The target was an ACT domain-containing protein from Eubacteriales.

Target sequence: MIVKQVTVRVENREGKLKEVMDILGKENINVEALSMADTVTRLILPNPEQVAEILRSHKYQVELTDVLRIRIPSRAGALSDMLVAFAGEGINLEYMYAFATGKGDEMILRPSDVEKADRLLKEYVED

Starting minibinder sequence: SIKLYAAIVMRKIGKKTFPTVNLSLDEKEIEKVYSKGDPEVDKLSQFVVDGEILSEFLRKLRKLVEEGKATEKSVKDLVKEVLKKYS

Computed backbone of the complex, before any changes:
């Protein structure tokens, strides 16, 4: 399923993530997943467009990024088959992260071609 | 088998600790999640690509977070427990 990730440019220093999270907390926004690498923080949350506007009003550089939200396949070899299928179609995975939320185990994929990856995944039975 | 490498990053926000799991097919890409000057970054771990293993790990990690028991030690212990079970 294609969802919008909130991508925020944040200095990679102690306390800088906390500033962002405090803003979201005051707005009662539930962060469902996060990943931080280099100078960006990646957020999955219910209202990504609204959150982007809130963070921009606080002078953060914010983008909405298309990513895949999938349930981790639990059958033996199914995750490996999916990764092999992406490689066979020339789809690189730029990054991946996982989080423990909701009803099950989910992961976030950022493929080089999100629309193609989504179509390819619809040929698999996801758990 | 395909190896999926994980970096578990412990982020302290106020009094709460939020473990995050970053994944890559390339071990060197996992090193990029290491944050300069951030003492909360945890060590790299390796996973065998298997949905059952990853799902069990994430479910147990969620429990640690919900119970307020997610620490660098408890998360490292969880990684060892899961990898040993499926070694």
């Amino acid at each position: 399923m294609i969802v919008k990730q909130v991508t925020v440019r944040v200095e990679n220093r102690e306390g800088k993530l906390k500033e962002v999270m405090d803003i979201l907390g005051k707005e009662n926004i539930n962060v469902e997943a996060l990943s931080m690498a280099d100078t960006v923080t990646r957020l999955i949350l219910p209202n990504p467009e609204q959150v982007a506007e809130i963070l921009r009003s606080h002078k953060y550089q914010v983008e909405l990024t298309d990513v895949l939200r999938i349930r981790i396949p639990s059958r033996a070899g199914a995750l490996s088959d999916m990764l092999v299928a992406f490689a066979g179609e020339g789809i690189n995975l730029e990054y991946m992260y996982a989080f423990a939320t909701g009803k099950g185990d989910e992961m976030i994929l950022r493929p080089s071609d999100v629309e193609k990856a989504d179509r390819l995944l619809k040929e698999y039975v996801e758990d | 088998s395909i190896k999926l490498y994980a970096a578990i990053v412990m982020r302290k926000i106020g009094k709460k600790t939020f473990p995050t799991v970053n994944l890559s097919l390339d071990e060197k890409e996992i090193e990029k999640v290491y944050s300069k000057g951030d003492p909360e970054v945890d060590k790299l771990s390796q996973f065998v690509v298997d949905g059952e293993i990853l799902s069990e790990f994430l479910r147990k990690l969620r429990k640690l977070v919900e119970e307020g028991k997610a620490t660098e030690k408890s998360v490292k212990d969880l990684v060892k427990e899961v990898l040993k079970k499926y070694s």

All structures and binding effects described here were predicted; none were measured.

The first design combined V33K and R59K, which appeared inconsequential for predicted binding. Binder R59, in the second helix, had formed a salt bridge with target D105, whereas lysine only grazed it. Binder loop position 33 stayed peripheral, and binder Y34 gained contact with target A37, perhaps offsetting the loss. The starting sequence remained the parent.

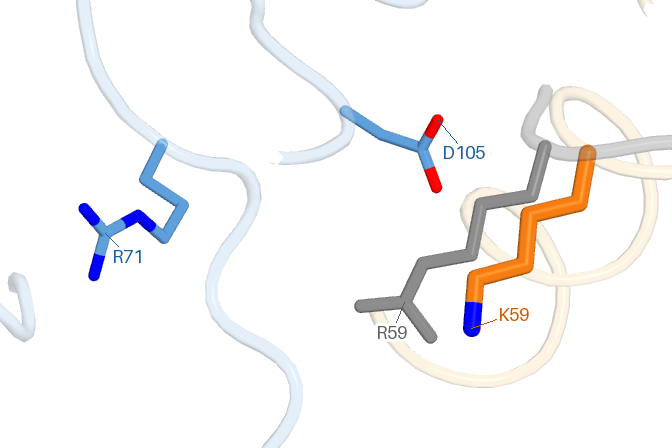
R59K beside target R71 and D105, with the old side chain gray, the new one orange and target residues blue. Throughout, dashed lines are the polar contacts of just the one model drawn; some don't hold up in repeat predictions, and the text doesn't count them.

The L23Q and K32R changes seemed to hurt predicted binding badly. Binder L23, in the second strand, had made a backbone hydrogen bond with target M96 and packed against it, while binder K32 was marginal. No reliable complex emerged. A polar amide may have suited the greasy methionine poorly, though neither mutation was tested alone.

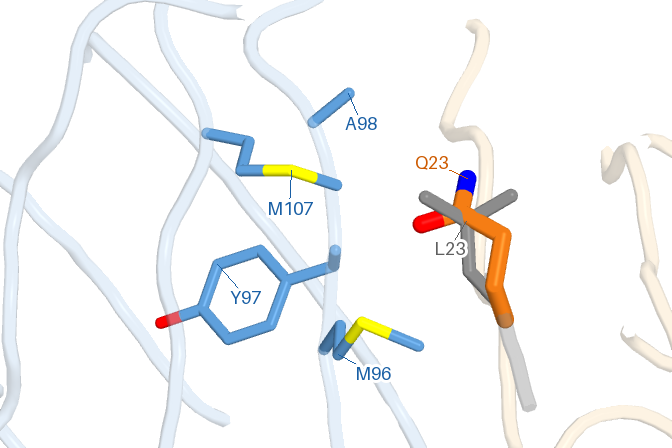
L23Q with target M96, Y97, A98 and M107.

The computed verdict on L23P with S55K was greatly reduced binding. The binder could not be placed with confidence. Proline lacks an amide hydrogen and distorts strands, so it plausibly disrupted pairing with target M96. Lysine also replaced a small serine lying against target D105, where crowding might have outweighed charge attraction.

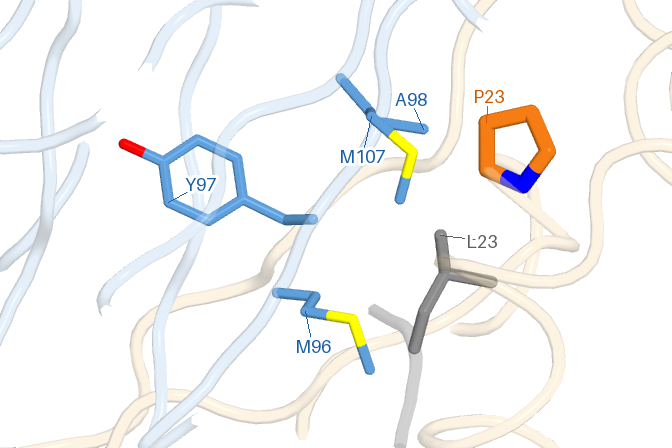
L23P laid onto the parent's pose, near target M96, Y97 and A98.

The L58A and R62L substitutions were about neutral for predicted affinity. In the binder's second helix, alanine gave up leucine's packing against target A98 and only brushed D105, while L62 kept target A100 but lost T101. Binder L4 gained target L83, and binder T20 lost target L34. A large side chain at 58 seemed dispensable.

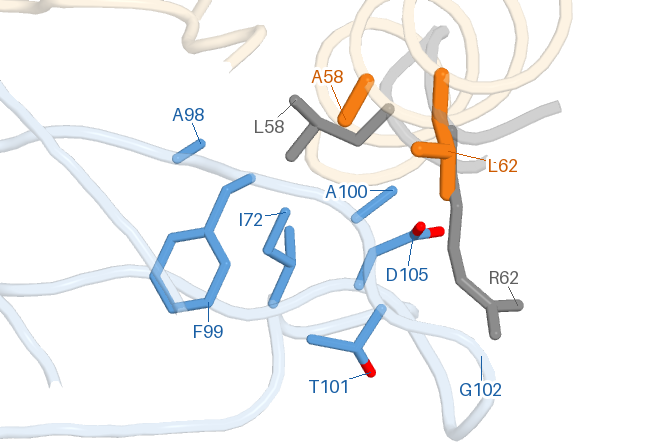
L58A and R62L near target A98, A100, T101 and D105.

S35T and K36N appeared to make little difference to modelled binding. Binder S35 had hydrogen-bonded to target N12, but both new loop residues merely skimmed the surface. With contacts also rearranged along the second helix, that bond seemed replaceable.

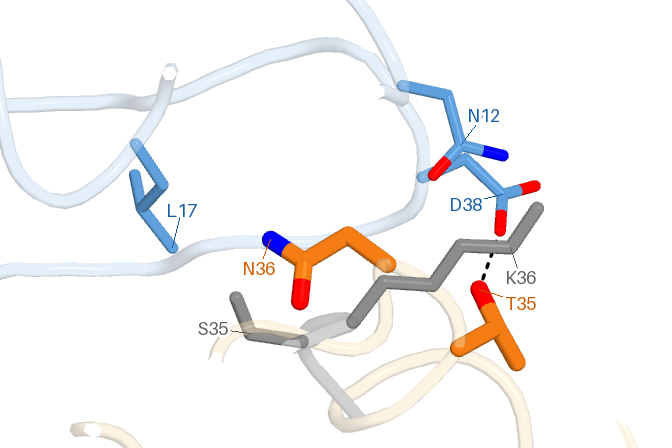
S35T and K36N near target N12, L17 and D38, with the parent laid onto the new pose.

The R11M and L25I changes seemed to do little to predicted binding. In the first strand, binder R11 had rested against target L17 and M36; methionine lay against L17 and L34. Binder position 25 lost its faint contacts. The pose shifted, trading some contacts for others, including a new backbone hydrogen bond between binder G37 and target E14. The parent was kept.

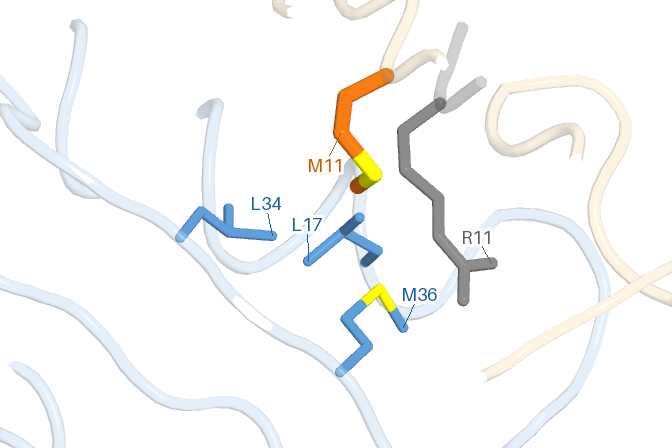
R11M among target L17, L34 and M36.

For L54F with E81S, the predicted verdict was reduced binding. Binder L54, in the second helix, had packed against target I72. Phenylalanine instead reached target L79 and M107, the pose moved, and binder R62 lost target T101. Because binder position 81 made no lasting contact, the bulkier ring was the likelier cause.

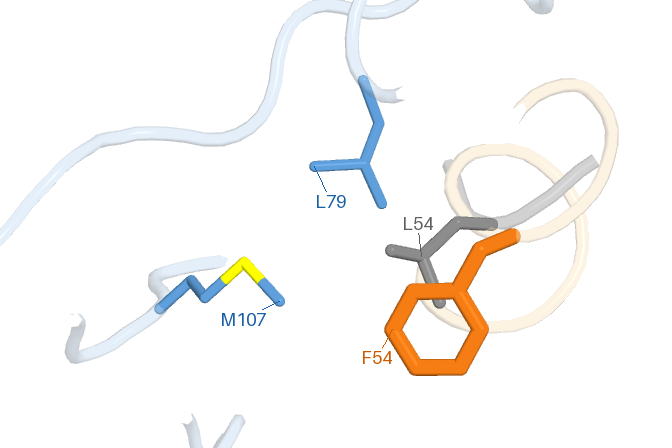
L54F near target L79 and M107, with the parent laid onto the new pose.

The I2S and L58A substitutions reduced predicted affinity. Binder I2 had leaned on target S80, whereas serine found no stable partner, and alanine again relinquished target A98. Since L58A had been tolerated alongside R62L, suspicion fell on the loss of the nonpolar side chain near the binder's amino terminus.

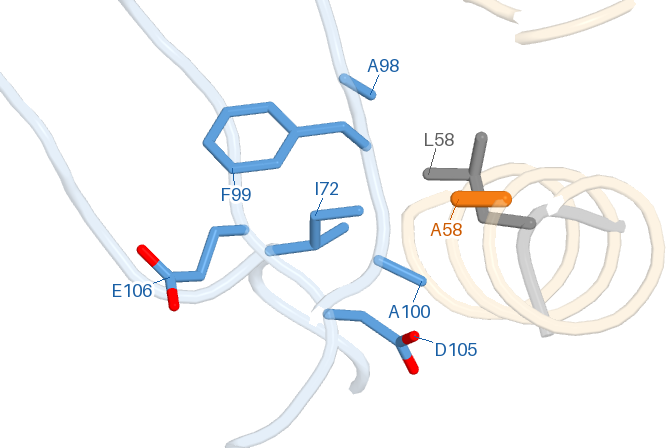
L58A near target I72, A98, A100 and D105.

T20Q and L23Y appeared detrimental to modelled binding. Binder Q20 exchanged threonine's contact with target L34 for S35 and M36, hydrogen-bonding to the latter's backbone. Binder Y23 preserved the pairing with target M96 and also reached Y97 and M107. These richer contacts did not explain the decline.

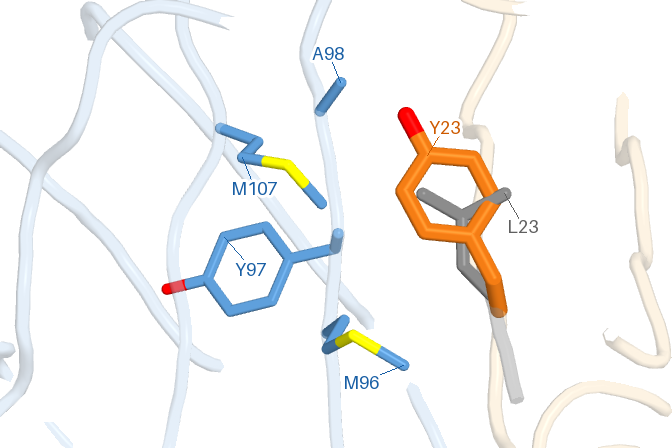
L23Y with target M96, Y97, A98 and M107.

The G51L and L54W changes seemed to hurt severely in the prediction. In the parent, binder G51 lay at the edge of target I72, P73, S74 and L79, and binder L54 sat against that same I72. The design yielded no dependable pose. Enlarging two residues on one helical face probably left too little room for this target loop.

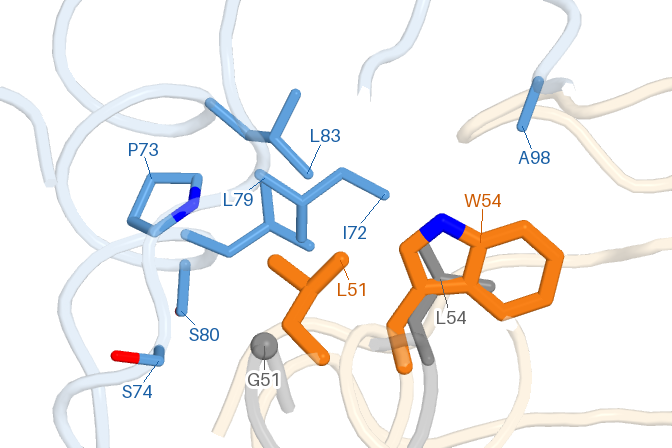
G51L and L54W laid onto the parent's pose, near target I72, P73, S74 and L79.

The verdict on L4D with E52Q was sharply reduced predicted binding. Binder L4, in the first strand, had nestled against target L79 and M96, while binder E52 only skirted target S74. No convincing complex formed. Burying a carboxylate among nonpolar groups is costly, making L4D the more plausible cause.

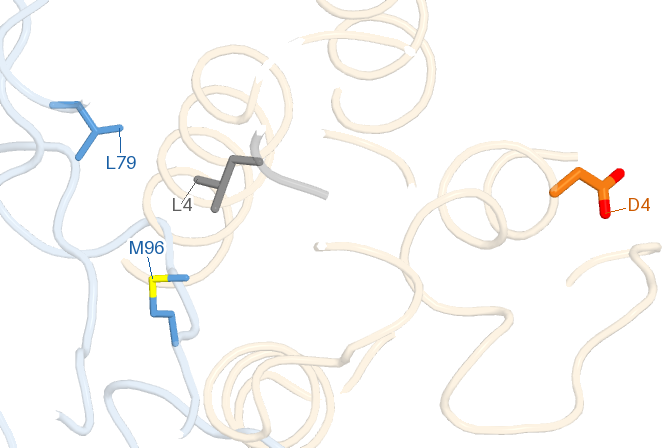
L4D laid onto the parent's pose, beside target L79 and M96.

The K36N and D50Y substitutions greatly reduced predicted affinity. Both binder loop residues had been peripheral, K36 near target N12 and D50 near target S74 and L79, and the new placement was uncertain. Earlier tolerance of K36N alongside S35T pointed toward the tyrosine, which might have crowded the target or disturbed the start of the binder's second helix.

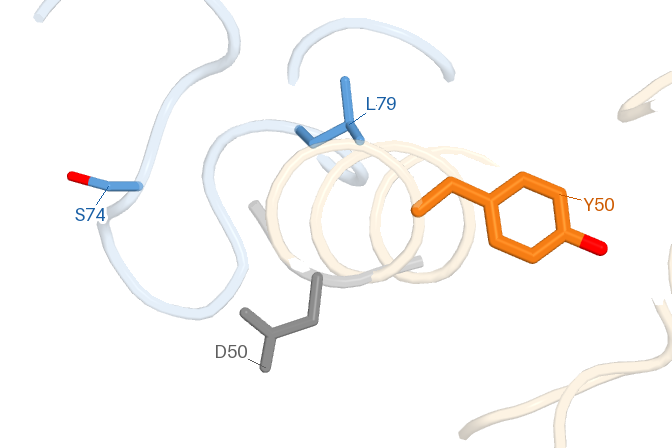
D50Y laid onto the parent's pose, beside target S74 and L79.

N22Y and G51Y appeared highly detrimental to computed binding. Binder N22 had hydrogen-bonded to target S35, and binder G51 had bordered the target loop around P73. No trustworthy pose remained. Either ring could have interfered, although this second failure involving a large residue at 51 suggested that space there was tight.

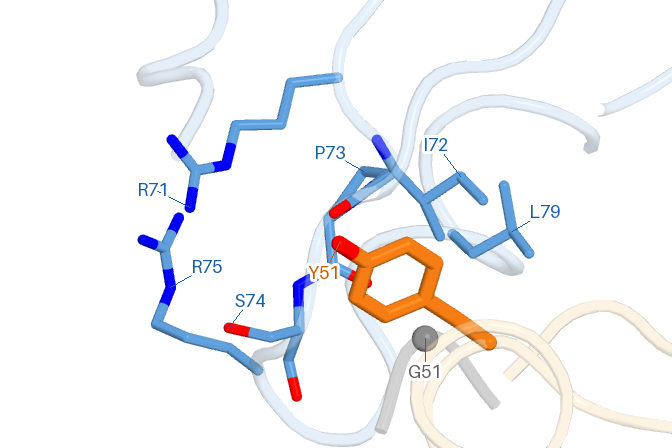
G51Y laid onto the parent's pose, near target I72, P73, S74 and L79.

The D42N and L58V changes seemed to help predicted binding. Where binder L58 had met target A98 and D105, valine lay along A98, F99 and A100, and binder R62 gained a hydrogen bond to the backbone of target A100. The compact branched side chain may have seated the helix better on this strand. Binder position 42, in the third strand, had no steady contact before or after, but an indirect contribution could not be excluded. This design became the parent.

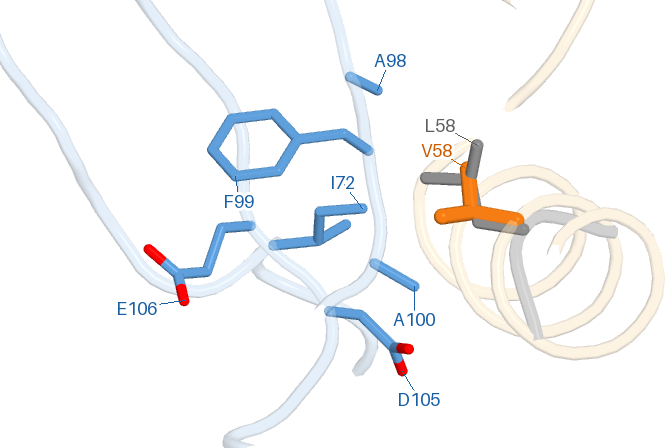
L58V near target A98, F99, A100 and D105.

The modelled verdict on R11N with the reversion V58L was much weaker binding. Binder N11 touched target L34 in place of L17 and M36, and the restored leucine kept target A98 and F99 but exchanged A100 for D105. A short polar residue on a nonpolar patch may have compounded the loss of valine; their shares could not be separated.

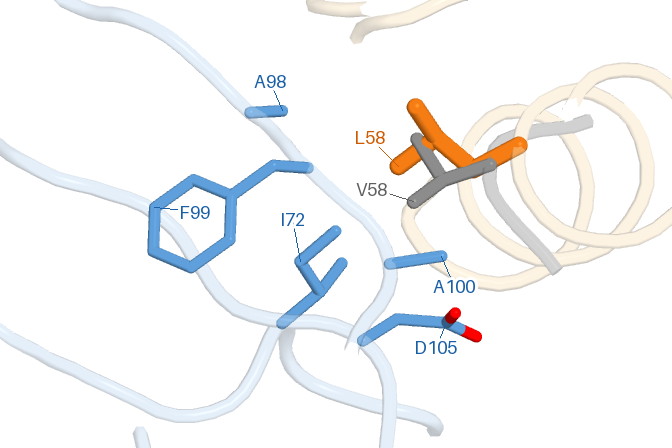
V58L near target A98, F99, A100 and D105.

The L23I and R59E substitutions lowered predicted affinity. Binder I23 retained the backbone bond to target M96 but lost the parent's packing against Y97. Glutamate at binder position 59 abolished the salt bridge with target D105, and the pose shifted. Charge repulsion and altered strand packing were both plausible causes.

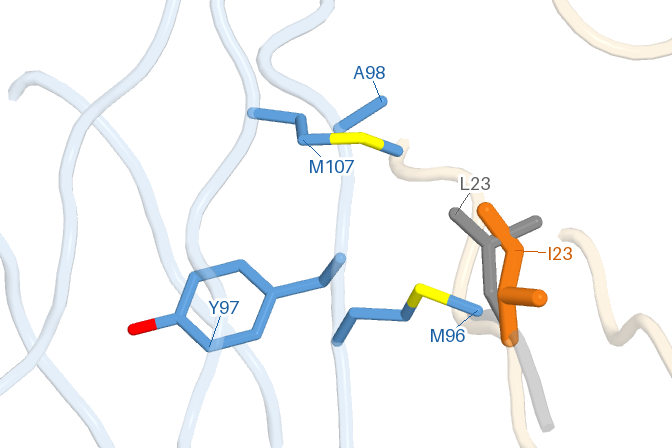
L23I with target M96, Y97, A98 and M107.

S1T and L23W appeared very damaging to predicted binding. Binder S1 had scarcely reached target S80, whereas binder L23 had fitted against target M96 and Y97. No credible arrangement was found. The terminal mutation was conservative, so an indole too large for the strand junction was the likelier explanation.

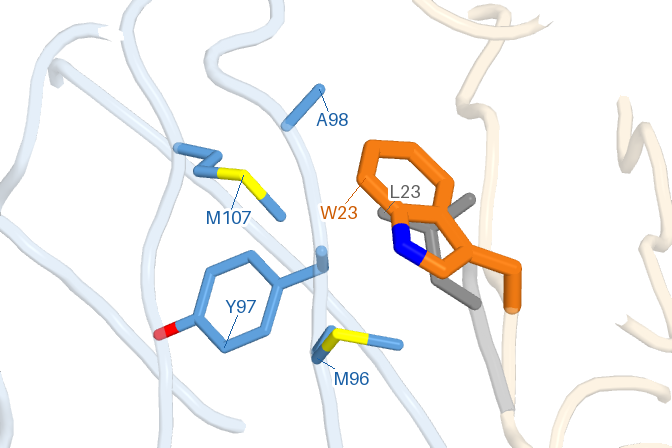
L23W with target M96, Y97, A98 and M107.

The R11I and Y34E changes seemed to improve modelled binding. Binder I11 packed against target L34, replacing arginine's contacts with L17 and M36, and binder P39 gained contact with target E14. Binder loop position 34 had no persistent contact as either residue. Isoleucine plausibly suited the nonpolar patch, but methionine and asparagine had also reached target L34 in designs that brought no gain, so neither that contact nor R11I alone could take the credit. Both mutations were kept.

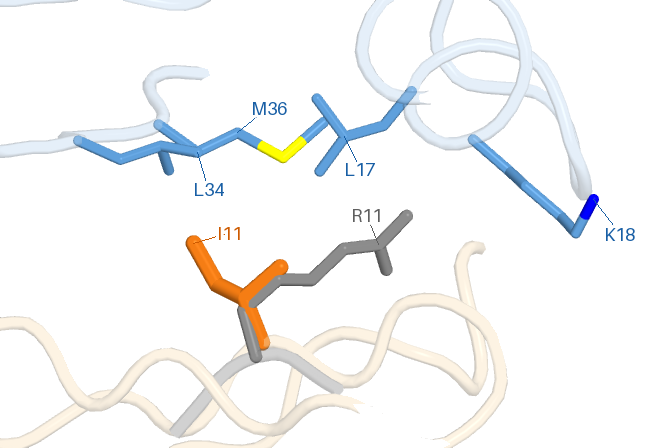
R11I among target L17, K18, L34 and M36.

The best design thus carried R11I, Y34E, D42N and L58V. It was predicted to bind far better than the starting minibinder, with a confidently modelled interface.

Final sequence: SIKLYAAIVMIKIGKKTFPTVNLSLDEKEIEKVESKGDPEVNKLSQFVVDGEILSEFVRKLRKLVEEGKATEKSVKDLVKEVLKKYS

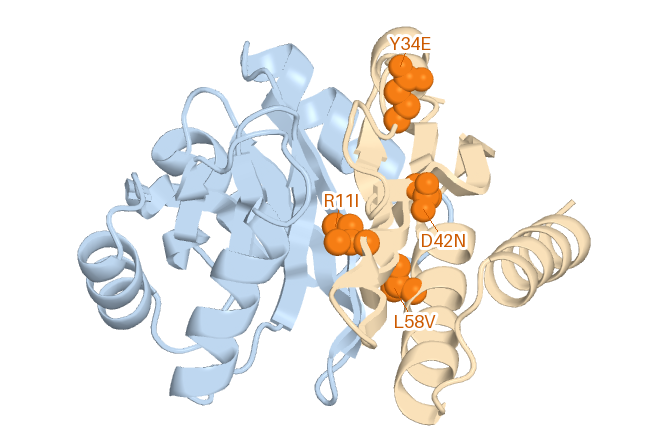
The final complex, with the target pale blue, the binder pale orange and the side chains that differ from the start as orange spheres.

The predictions favored a binder that paired a strand with the target's, through backbone hydrogen bonds from binder V21 to target A98 and binder L23 to target M96. Leucine was preferred at 23: every design carrying glutamine, proline, tyrosine, isoleucine or tryptophan there fared worse, although each had a second mutation. Nonpolar side chains flanked this pairing, with binder I2 on target L83 and V84, binder L4 on target L79 and M96, binder I11 on target L34, and binder I13 and F18 around target M21. Binder N22 added a hydrogen bond to target S35.

Along the binder's second helix, the models favored glycine at 51, leucine at 54 against target I72 and A98, and a compact valine at 58 over target A98 to A100. Binder S55 and R59 supplied a hydrogen bond and a positive charge for target D105, while binder R62 bonded to the backbone of target A100, though designs altering 59 to lysine or 62 to leucine had been tolerated. As far as paired mutations could show, the predictions argued against bulky residues at binder positions 50 and 51, aromatic rings at 54, small polar or acidic residues at 2, 4 and 11, and a negative charge facing target D105.